Nanobody swaps against an aminoglycoside N(3)-acetyltransferase

An arginine on a strand of this bacterial aminoglycoside N(3)-acetyltransferase lay at the heart of the site, between a tyrosine-bearing helix and a loop with exposed leucine and valine side chains. The binder was a 118-residue nanobody. All structures and binding outcomes here were computed, and none was measured.

Target: MRWTMEKYIPLRDLAGCLGLKEGDKVYIASDVKRLLYSCITNQDEKDLNVFIDSLQNIVGEEGLLIFPTFNYSFCKGETFDYWKTPSKMGHLTQLALSRKDFKRTKHPIHSMTVWGRERDILCEMENKTSFGMDSPFQYMKDNHVKNLFIDVPCAHSYAFVHYVEETVGVEYRFFKDFTSNYIDQWGNSSQRTYSMYARDLEKNAVHTNFDFEKEFQEIHVMRKFTMNGVDYKIIQDMGKTFPIIEKDVRYNKSRKICTYAGQED

Starting nanobody: QVQLVESGGGLVQAGGSLRLSCAASGSTIDDYDVGWYRQAPGKQRDFLAVIYFDGSIKYADSVKGRFTISRDNAKNTAYLQMNSLKVEDTAVYYCAAVDEFSPPSGYWGQGTQVTVSS

Co-folded model of the target and the binder:
Amino acid sequence: MRWTMEKYIPLRDLAGCLGLKEGDKVYIASDVKRLLYSCITNQDEKDLNVFIDSLQNIVGEEGLLIFPTFNYSFCKGETFDYWKTPSKMGHLTQLALSRKDFKRTKHPIHSMTVWGRERDILCEMENKTSFGMDSPFQYMKDNHVKNLFIDVPCAHSYAFVHYVEETVGVEYRFFKDFTSNYIDQWGNSSQRTYSMYARDLEKNAVHTNFDFEKEFQEIHVMRKFTMNGVDYKIIQDMGKTFPIIEKDVRYNKSRKICTYAGQED
Amino acid sequence: QVQLVESGGGLVQAGGSLRLSCAASGSTIDDYDVGWYRQAPGKQRDFLAVIYFDGSIKYADSVKGRFTISRDNAKNTAYLQMNSLKVEDTAVYYCAAVDEFSPPSGYWGQGTQVTVSS
């Protein structure tokens, strides 16, 4: 059922309006500032655990919830601590990370917190690079994972684009290694080296685009809607976006996802 | 979201020096890779120098030895010291800040004109 723009949807009902179903696997990128503002101004519950609980109930025990918990402090020589290093990906992701029913993936730069069926498959991965063939993004490509965007632009939040870039091997990025202290889930400390596929600023790789939304809507891979003044987008199957983005990367010099020197012609 | 404002451009004679500033607001500059670029009329924007968020620095061959990039995190500002200026250095100079973090983004300043006269 569609809500009118005039009627407030309580936090406890909000997840039920997303069009998700039992068994769904969902990667969730979010900025919840306007969502929380809406809760406050309508004198509603503002504990976002209510929202996470609702998502869990909707996708059920056969489903999967994935929240990015990226933090780049490892790249600056700081210790990654499995239990203590916070998420830099927004309030909702830090809340999910703090829950006992979620488990964190191992990569110290591009970690995720995960709940549901096949959680341990993602959390046992030992990928050195963030977006490689042995990464959680390979799983997302192959397993019909949805991407929910809460009030964030795809250009700054659809991290799956980097899986496609790494798969093709683009000219405007390069692998950069970082070695820092790593404290695992059992408290064991070691020096570990992980890689990031960094933008090459010598190639002017500054501006980021995402010129796919119209096409994704036309082929029904993406839907958009607004609830309580908050903008939502859902990519229905991340794997279906792969060949479309791959075509741009391989044969159009990535013109739909970024700018860099050497794109002309 | 970060906003960048370049300053310090102007008219200078060949052989002279200028120091450009890139003042950031809205976010701290120490979380960004910061680059300097220039664009002459009718030409593409050329890379000059970058200071990465991990502190490493790279220069374009055309300016190596003459230009020095630095940043002052306390002032939230990056700098480009330009020495031994040549007429061919005449251009609009831009700073850029690039963030692979949350959310990943890249920002350009509005530019400052440098004119080198013979």

Numbering ran sequentially along each chain, without an antibody scheme. At the outset, the nanobody's CDR3 met that arginine, target Arg199, while CDR1 and CDR2 reached target Lys76 and Lys176, and the framework lay against the target loop from Leu201 to Val206. Each candidate carried one swap in the nanobody and was compared with the working design, the best up to that point.

1. Asp54Ser, in CDR2, was predicted to weaken binding. The aspartate had formed a salt bridge with Lys176 on a target strand, whereas the shorter, neutral serine found no lasting partner. Its nanobody neighbour Phe53 also came away from target Met196, so the charge pair may have helped position the loop. Asp54 stayed.

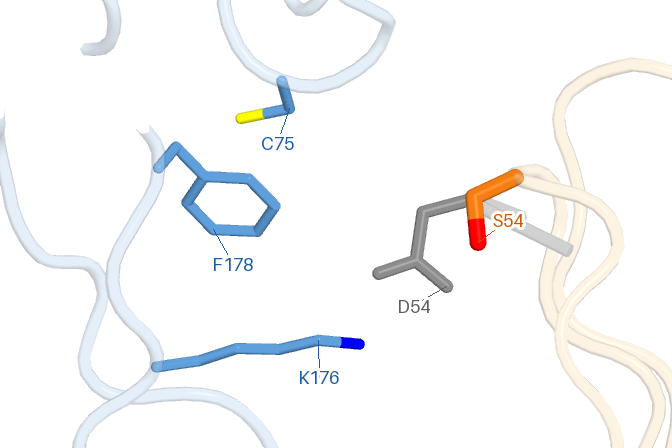
Asp54Ser is shown near target Cys75, Lys176 and Phe178, with the old side chain gray, the new one orange and target residues blue. In every panel, a dashed line is a polar contact in that particular model; the text counts only contacts that most of the models share.

2. Lys58Leu, further along CDR2, gave a much poorer predicted binder and was dropped. The lysine had rested against target Glu202, and with leucine the nanobody could not be placed reliably on the target. Losing a positive charge beside an acid might have mattered, but no salt bridge had been seen there, and the cause remained uncertain.

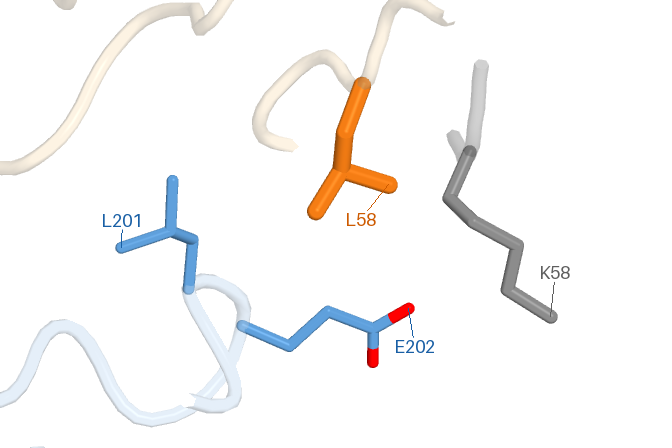
Lys58Leu is shown with target Leu201 and Glu202.

3. With Lys58Trp, predicted binding was far weaker. The broad indole replaced the flexible lysine beside target Glu202, and again no trustworthy binding arrangement emerged. Two hydrophobic residues of different shapes had now fared alike, suggesting a preference for a polar or positive side chain. The lysine was retained.

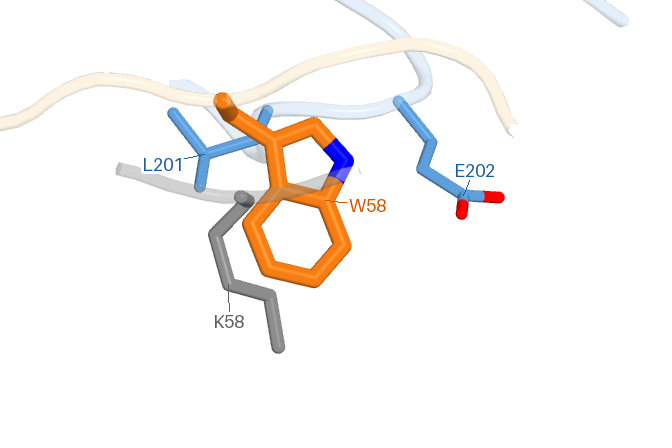
Lys58Trp is shown beside target Leu201 and Glu202.

4. Asp33Met, in CDR1, was predicted to strengthen binding. The aspartate had pressed against target Leu201, which offered nothing to compensate its charge. Methionine only grazed Leu201 and Arg199, so the benefit probably came from removing an acid from greasy surroundings. Elsewhere, nanobody Tyr52 gained contact with target Lys176 and nanobody Glu100 with target Tyr72 and Met196, while Phe53 left target Lys76. This became the working design.

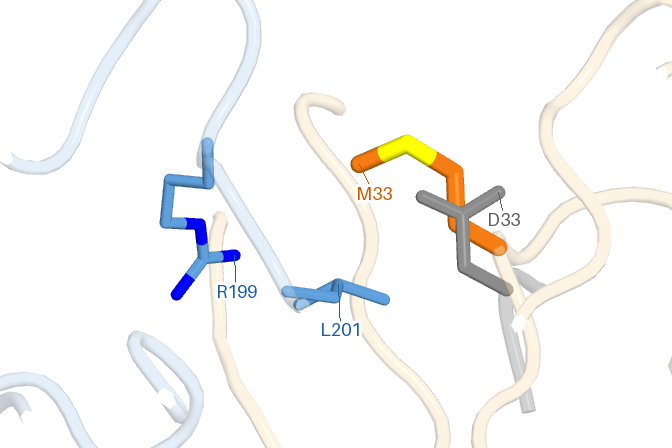
Asp33Met is shown with target Arg199 and Leu201.

5. Gly106Ser, late in CDR3, was predicted to be strongly deleterious. Glycine had skimmed target Arg199, Val206 and Thr208, and serine made similarly faint contacts with Arg199, Asn204 and Val206. The losses lay nearby: nanobody Arg45 gave up its backbone hydrogen bond to target Asn204, and nanobody Ala96 and Val98 parted from Val206. Even a small side chain seemed to unseat this target loop, and the glycine was kept.

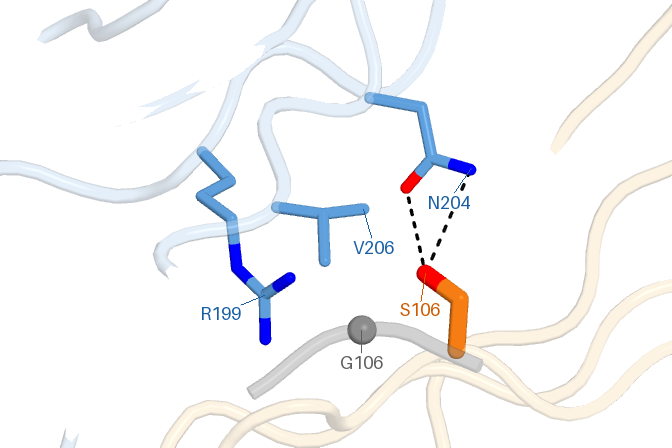
Gly106Ser is shown among target Arg199, Asn204 and Val206.

6. Asp54Val made the nanobody a far poorer predicted binder. Valine preserved the contact that aspartate now made with target Phe178 but could not pair with Lys176. In the nanobody, Tyr52 lost target Phe174 and Lys176, and Phe53 traded target Met196 for Lys76. As with serine, removing the charge appeared to disturb the rest of CDR2, and the swap was discarded.

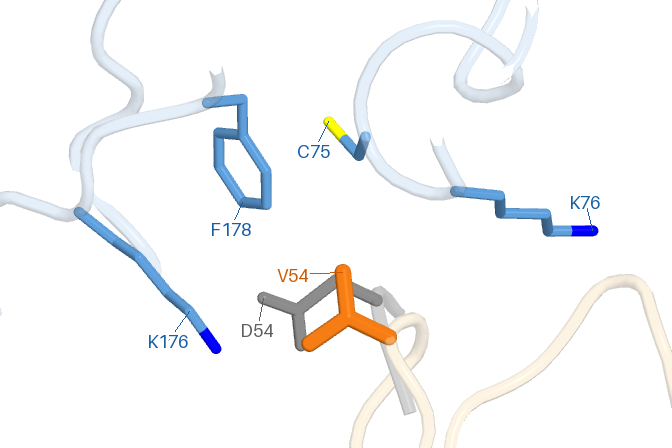
Asp54Val is shown with target Cys75, Lys76, Lys176 and Phe178.

7. Predicted binding was weaker with Glu100Ala, in CDR3. The glutamate had made salt bridges to target Arg173 and Arg199 and hydrogen bonds to Tyr72 and the Arg199 backbone, besides lying against Tyr72 and Met196. Alanine merely brushed those last two. Nanobody Asp99 also lost its backbone bond to Arg199, and new hydrogen bonds from nanobody Pro104 and Ser105 to target Thr208 and His156 evidently did not compensate. Glu100 remained.

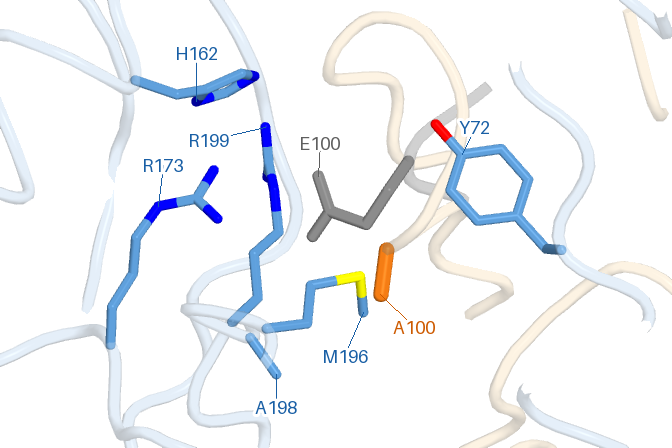
Glu100Ala is shown with target Tyr72, Arg173, Met196 and Arg199 among the surrounding residues.

8. Gly106Lys was predicted to weaken binding sharply and was set aside. Where glycine had made only glancing contact, lysine reached target Asn204 with a hydrogen bond, but the whole nanobody shifted. Its Arg45 again lost Asn204 and its Ala96 lost Val206, while Phe53 left target Met196. The new bond apparently came at the expense of the existing fit.

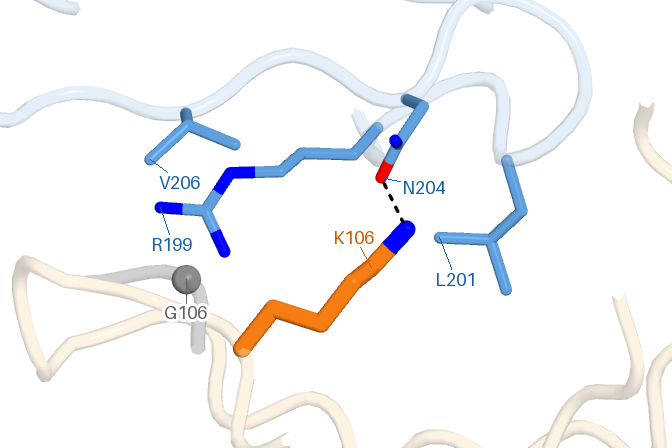
Gly106Lys is shown near target Arg199, Leu201, Asn204 and Val206.

9. Ser105Gly, in CDR3, was predicted to be neutral. Serine had bonded to target Arg199 through its backbone, which glycine did equally well, and nanobody Asp99 picked up a contact with target Tyr72. The hydroxyl seemed dispensable in this setting, but with no clear gain the working design kept its serine.

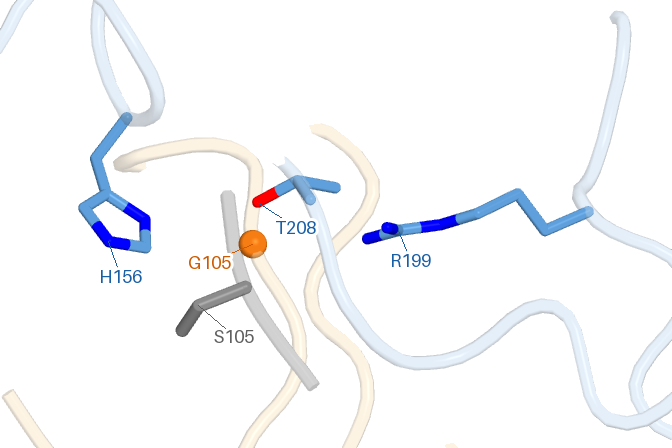
Ser105Gly is shown with target His156, Arg199 and Thr208.

10. Gly106Leu left predicted binding much weaker. Leucine made fuller contact with target Asn204 and Val206 than glycine had, and nanobody Met33 and Tyr52 settled against target Leu201. Yet the Arg45 bond to Asn204 and the Ala96 contact with Val206 disappeared once more. Small, charged and hydrophobic replacements had all cost these same interactions, implying that the position needed glycine's small size or backbone freedom. Gly106 stayed.

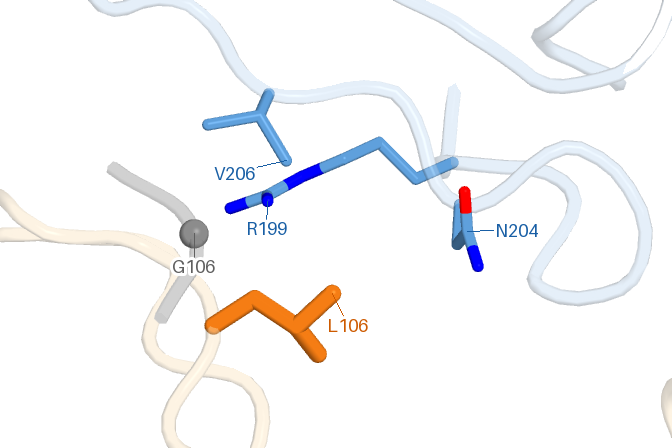
Gly106Leu is shown beside target Arg199, Asn204 and Val206.

11. Glu100Gln was a poorer predicted binder. Glutamine, nearly the same shape as glutamate, kept the backbone bond to target Tyr72 and the packing against Tyr72 and Met196. It lost the salt bridges to Arg173 and Arg199, and nanobody Asp99 again let go of Arg199. Taken with the alanine result, this pointed to the negative charge as the useful feature, and the glutamate was kept.

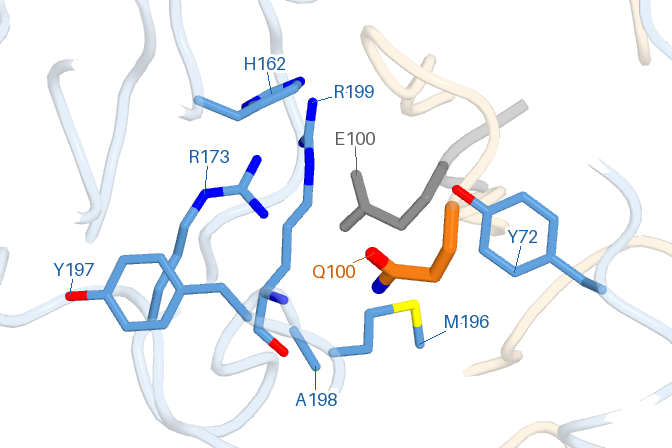
Glu100Gln is shown in a view that includes target Tyr72, Arg173, Met196 and Arg199.

12. Pro104Val, in CDR3, was predicted to be beneficial. Proline had rested on target His156 and bonded to it through the backbone. Valine instead formed a backbone-to-backbone hydrogen bond with target Ala155 and nestled against Ala155, Thr208, Asn209 and Phe210. Unlike proline, valine has an amide hydrogen to donate, which may have enabled that bond while its branched side chain fitted between helix and loop. Nanobody Glu100 also gained a backbone bond to target His162, and Met33 closed on target Leu201. The swap joined Asp33Met in the working design.

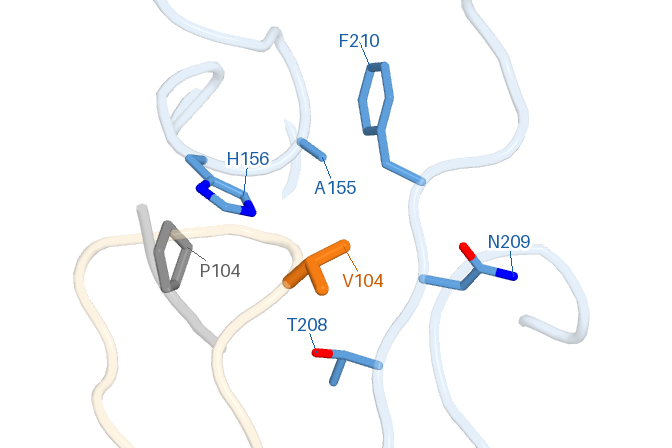
Pro104Val is shown with target Ala155, His156, Thr208, Asn209 and Phe210, the old binder being laid onto the new pose.

13. Tyr52Arg, in CDR2, was predicted to be highly deleterious. The tyrosine ring had lain against target Phe174 and Lys176, whereas arginine brought a positive charge close to that lysine. The nanobody moved, its Asp30 losing a salt bridge to target Lys76 and its Tyr37 losing target Val206. Repulsion and the missing ring probably both contributed, and Tyr52 was retained.

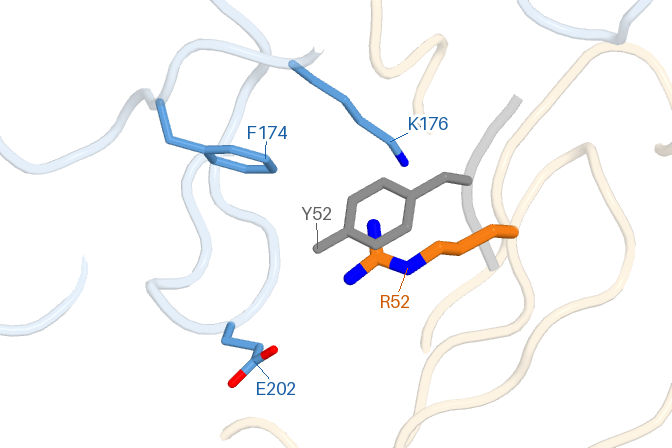
Tyr52Arg is shown with target Phe174, Lys176 and Glu202.

14. With Phe53Tyr, next door in CDR2, predicted binding was essentially unchanged. Phenylalanine had sat among target Tyr72, Cys75, Phe178 and Met196. Tyrosine added a hydrogen bond to Tyr72 but no longer touched Phe178, a trade that may have cancelled out. The working design kept phenylalanine.

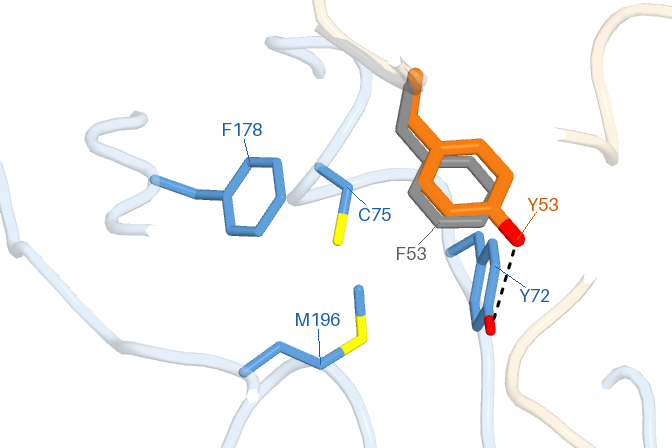
Phe53Tyr is shown among target Tyr72, Cys75, Phe178 and Met196.

15. Tyr107Trp, at the end of CDR3, was predicted to be neutral. Both rings were at the fringe of the interface and scarcely reached target Val206, so the larger one had little to engage. A few contacts elsewhere lapsed, including nanobody Met33 with target Leu201, without evident cost. The swap was not adopted.

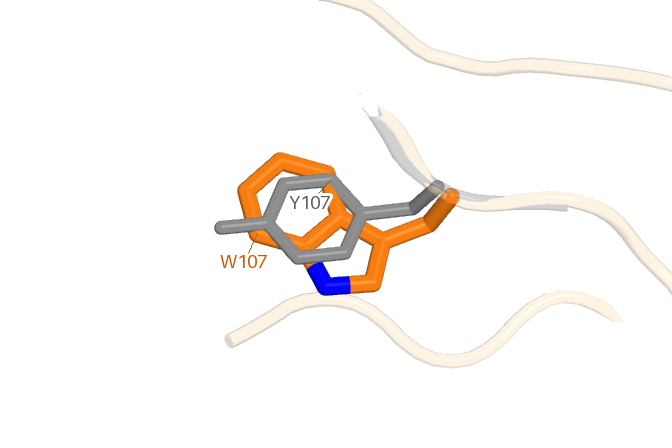
Tyr107Trp is shown with no target residue close enough to be drawn.

16. Ser105Gly, now alongside Val104, gave stronger predicted binding and was carried forward. Glycine kept the backbone bonds to target Arg199 and Thr208 while giving up serine's side-chain bond to Arg199. Gln1, at the nanobody's N-terminus, gained a hydrogen bond and packing with target His156. These changes did not fully explain the gain. Since the same swap had been neutral beside Pro104, glycine's flexibility may have suited the loop only once valine had reseated it.

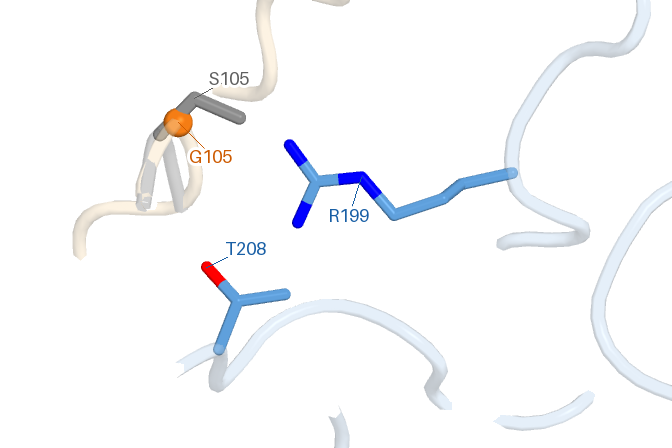
Ser105Gly is shown with target Arg199 and Thr208.

The best design overall was Asp33Met/Pro104Val/Ser105Gly, a far better predicted binder than the starting nanobody, with a confidently modelled interface.

Final nanobody: QVQLVESGGGLVQAGGSLRLSCAASGSTIDDYMVGWYRQAPGKQRDFLAVIYFDGSIKYADSVKGRFTISRDNAKNTAYLQMNSLKVEDTAVYYCAAVDEFSPVGGYWGQGTQVTVSS

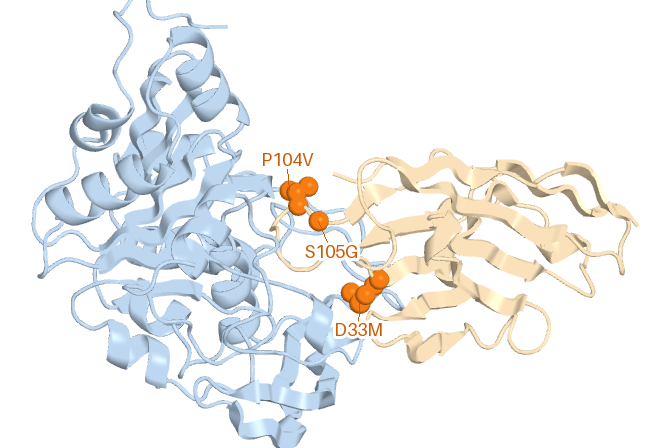
The final complex is shown with the target pale blue, the binder pale orange and the side chains that differ from the start as orange spheres.

The predictions favored a binder that answered the target's basic residues with acids: glutamate at nanobody position 100 for target Arg173 and Arg199, and aspartate at 54 for target Lys176. Neutral replacements at either position weakened predicted binding. Nanobody Asp30 and Asp31 similarly paired with target Lys76, and Phe101 met a patch around target Tyr72, though none of these three was varied.

In CDR2, the predictions preferred tyrosine at 52 against target Phe174 and Lys176, accepted either phenylalanine or tyrosine at 53, and favored lysine over hydrophobic residues at 58. Beside target Leu201, nonpolar methionine at 33 did better than an acid. In CDR3, they favored valine at 104, with its backbone available to target Ala155, followed by glycine at 105 and 106. Above all, they argued against any side chain at 106 that could disturb the hold on target Asn204 and Val206, and against a positive charge facing target Lys176.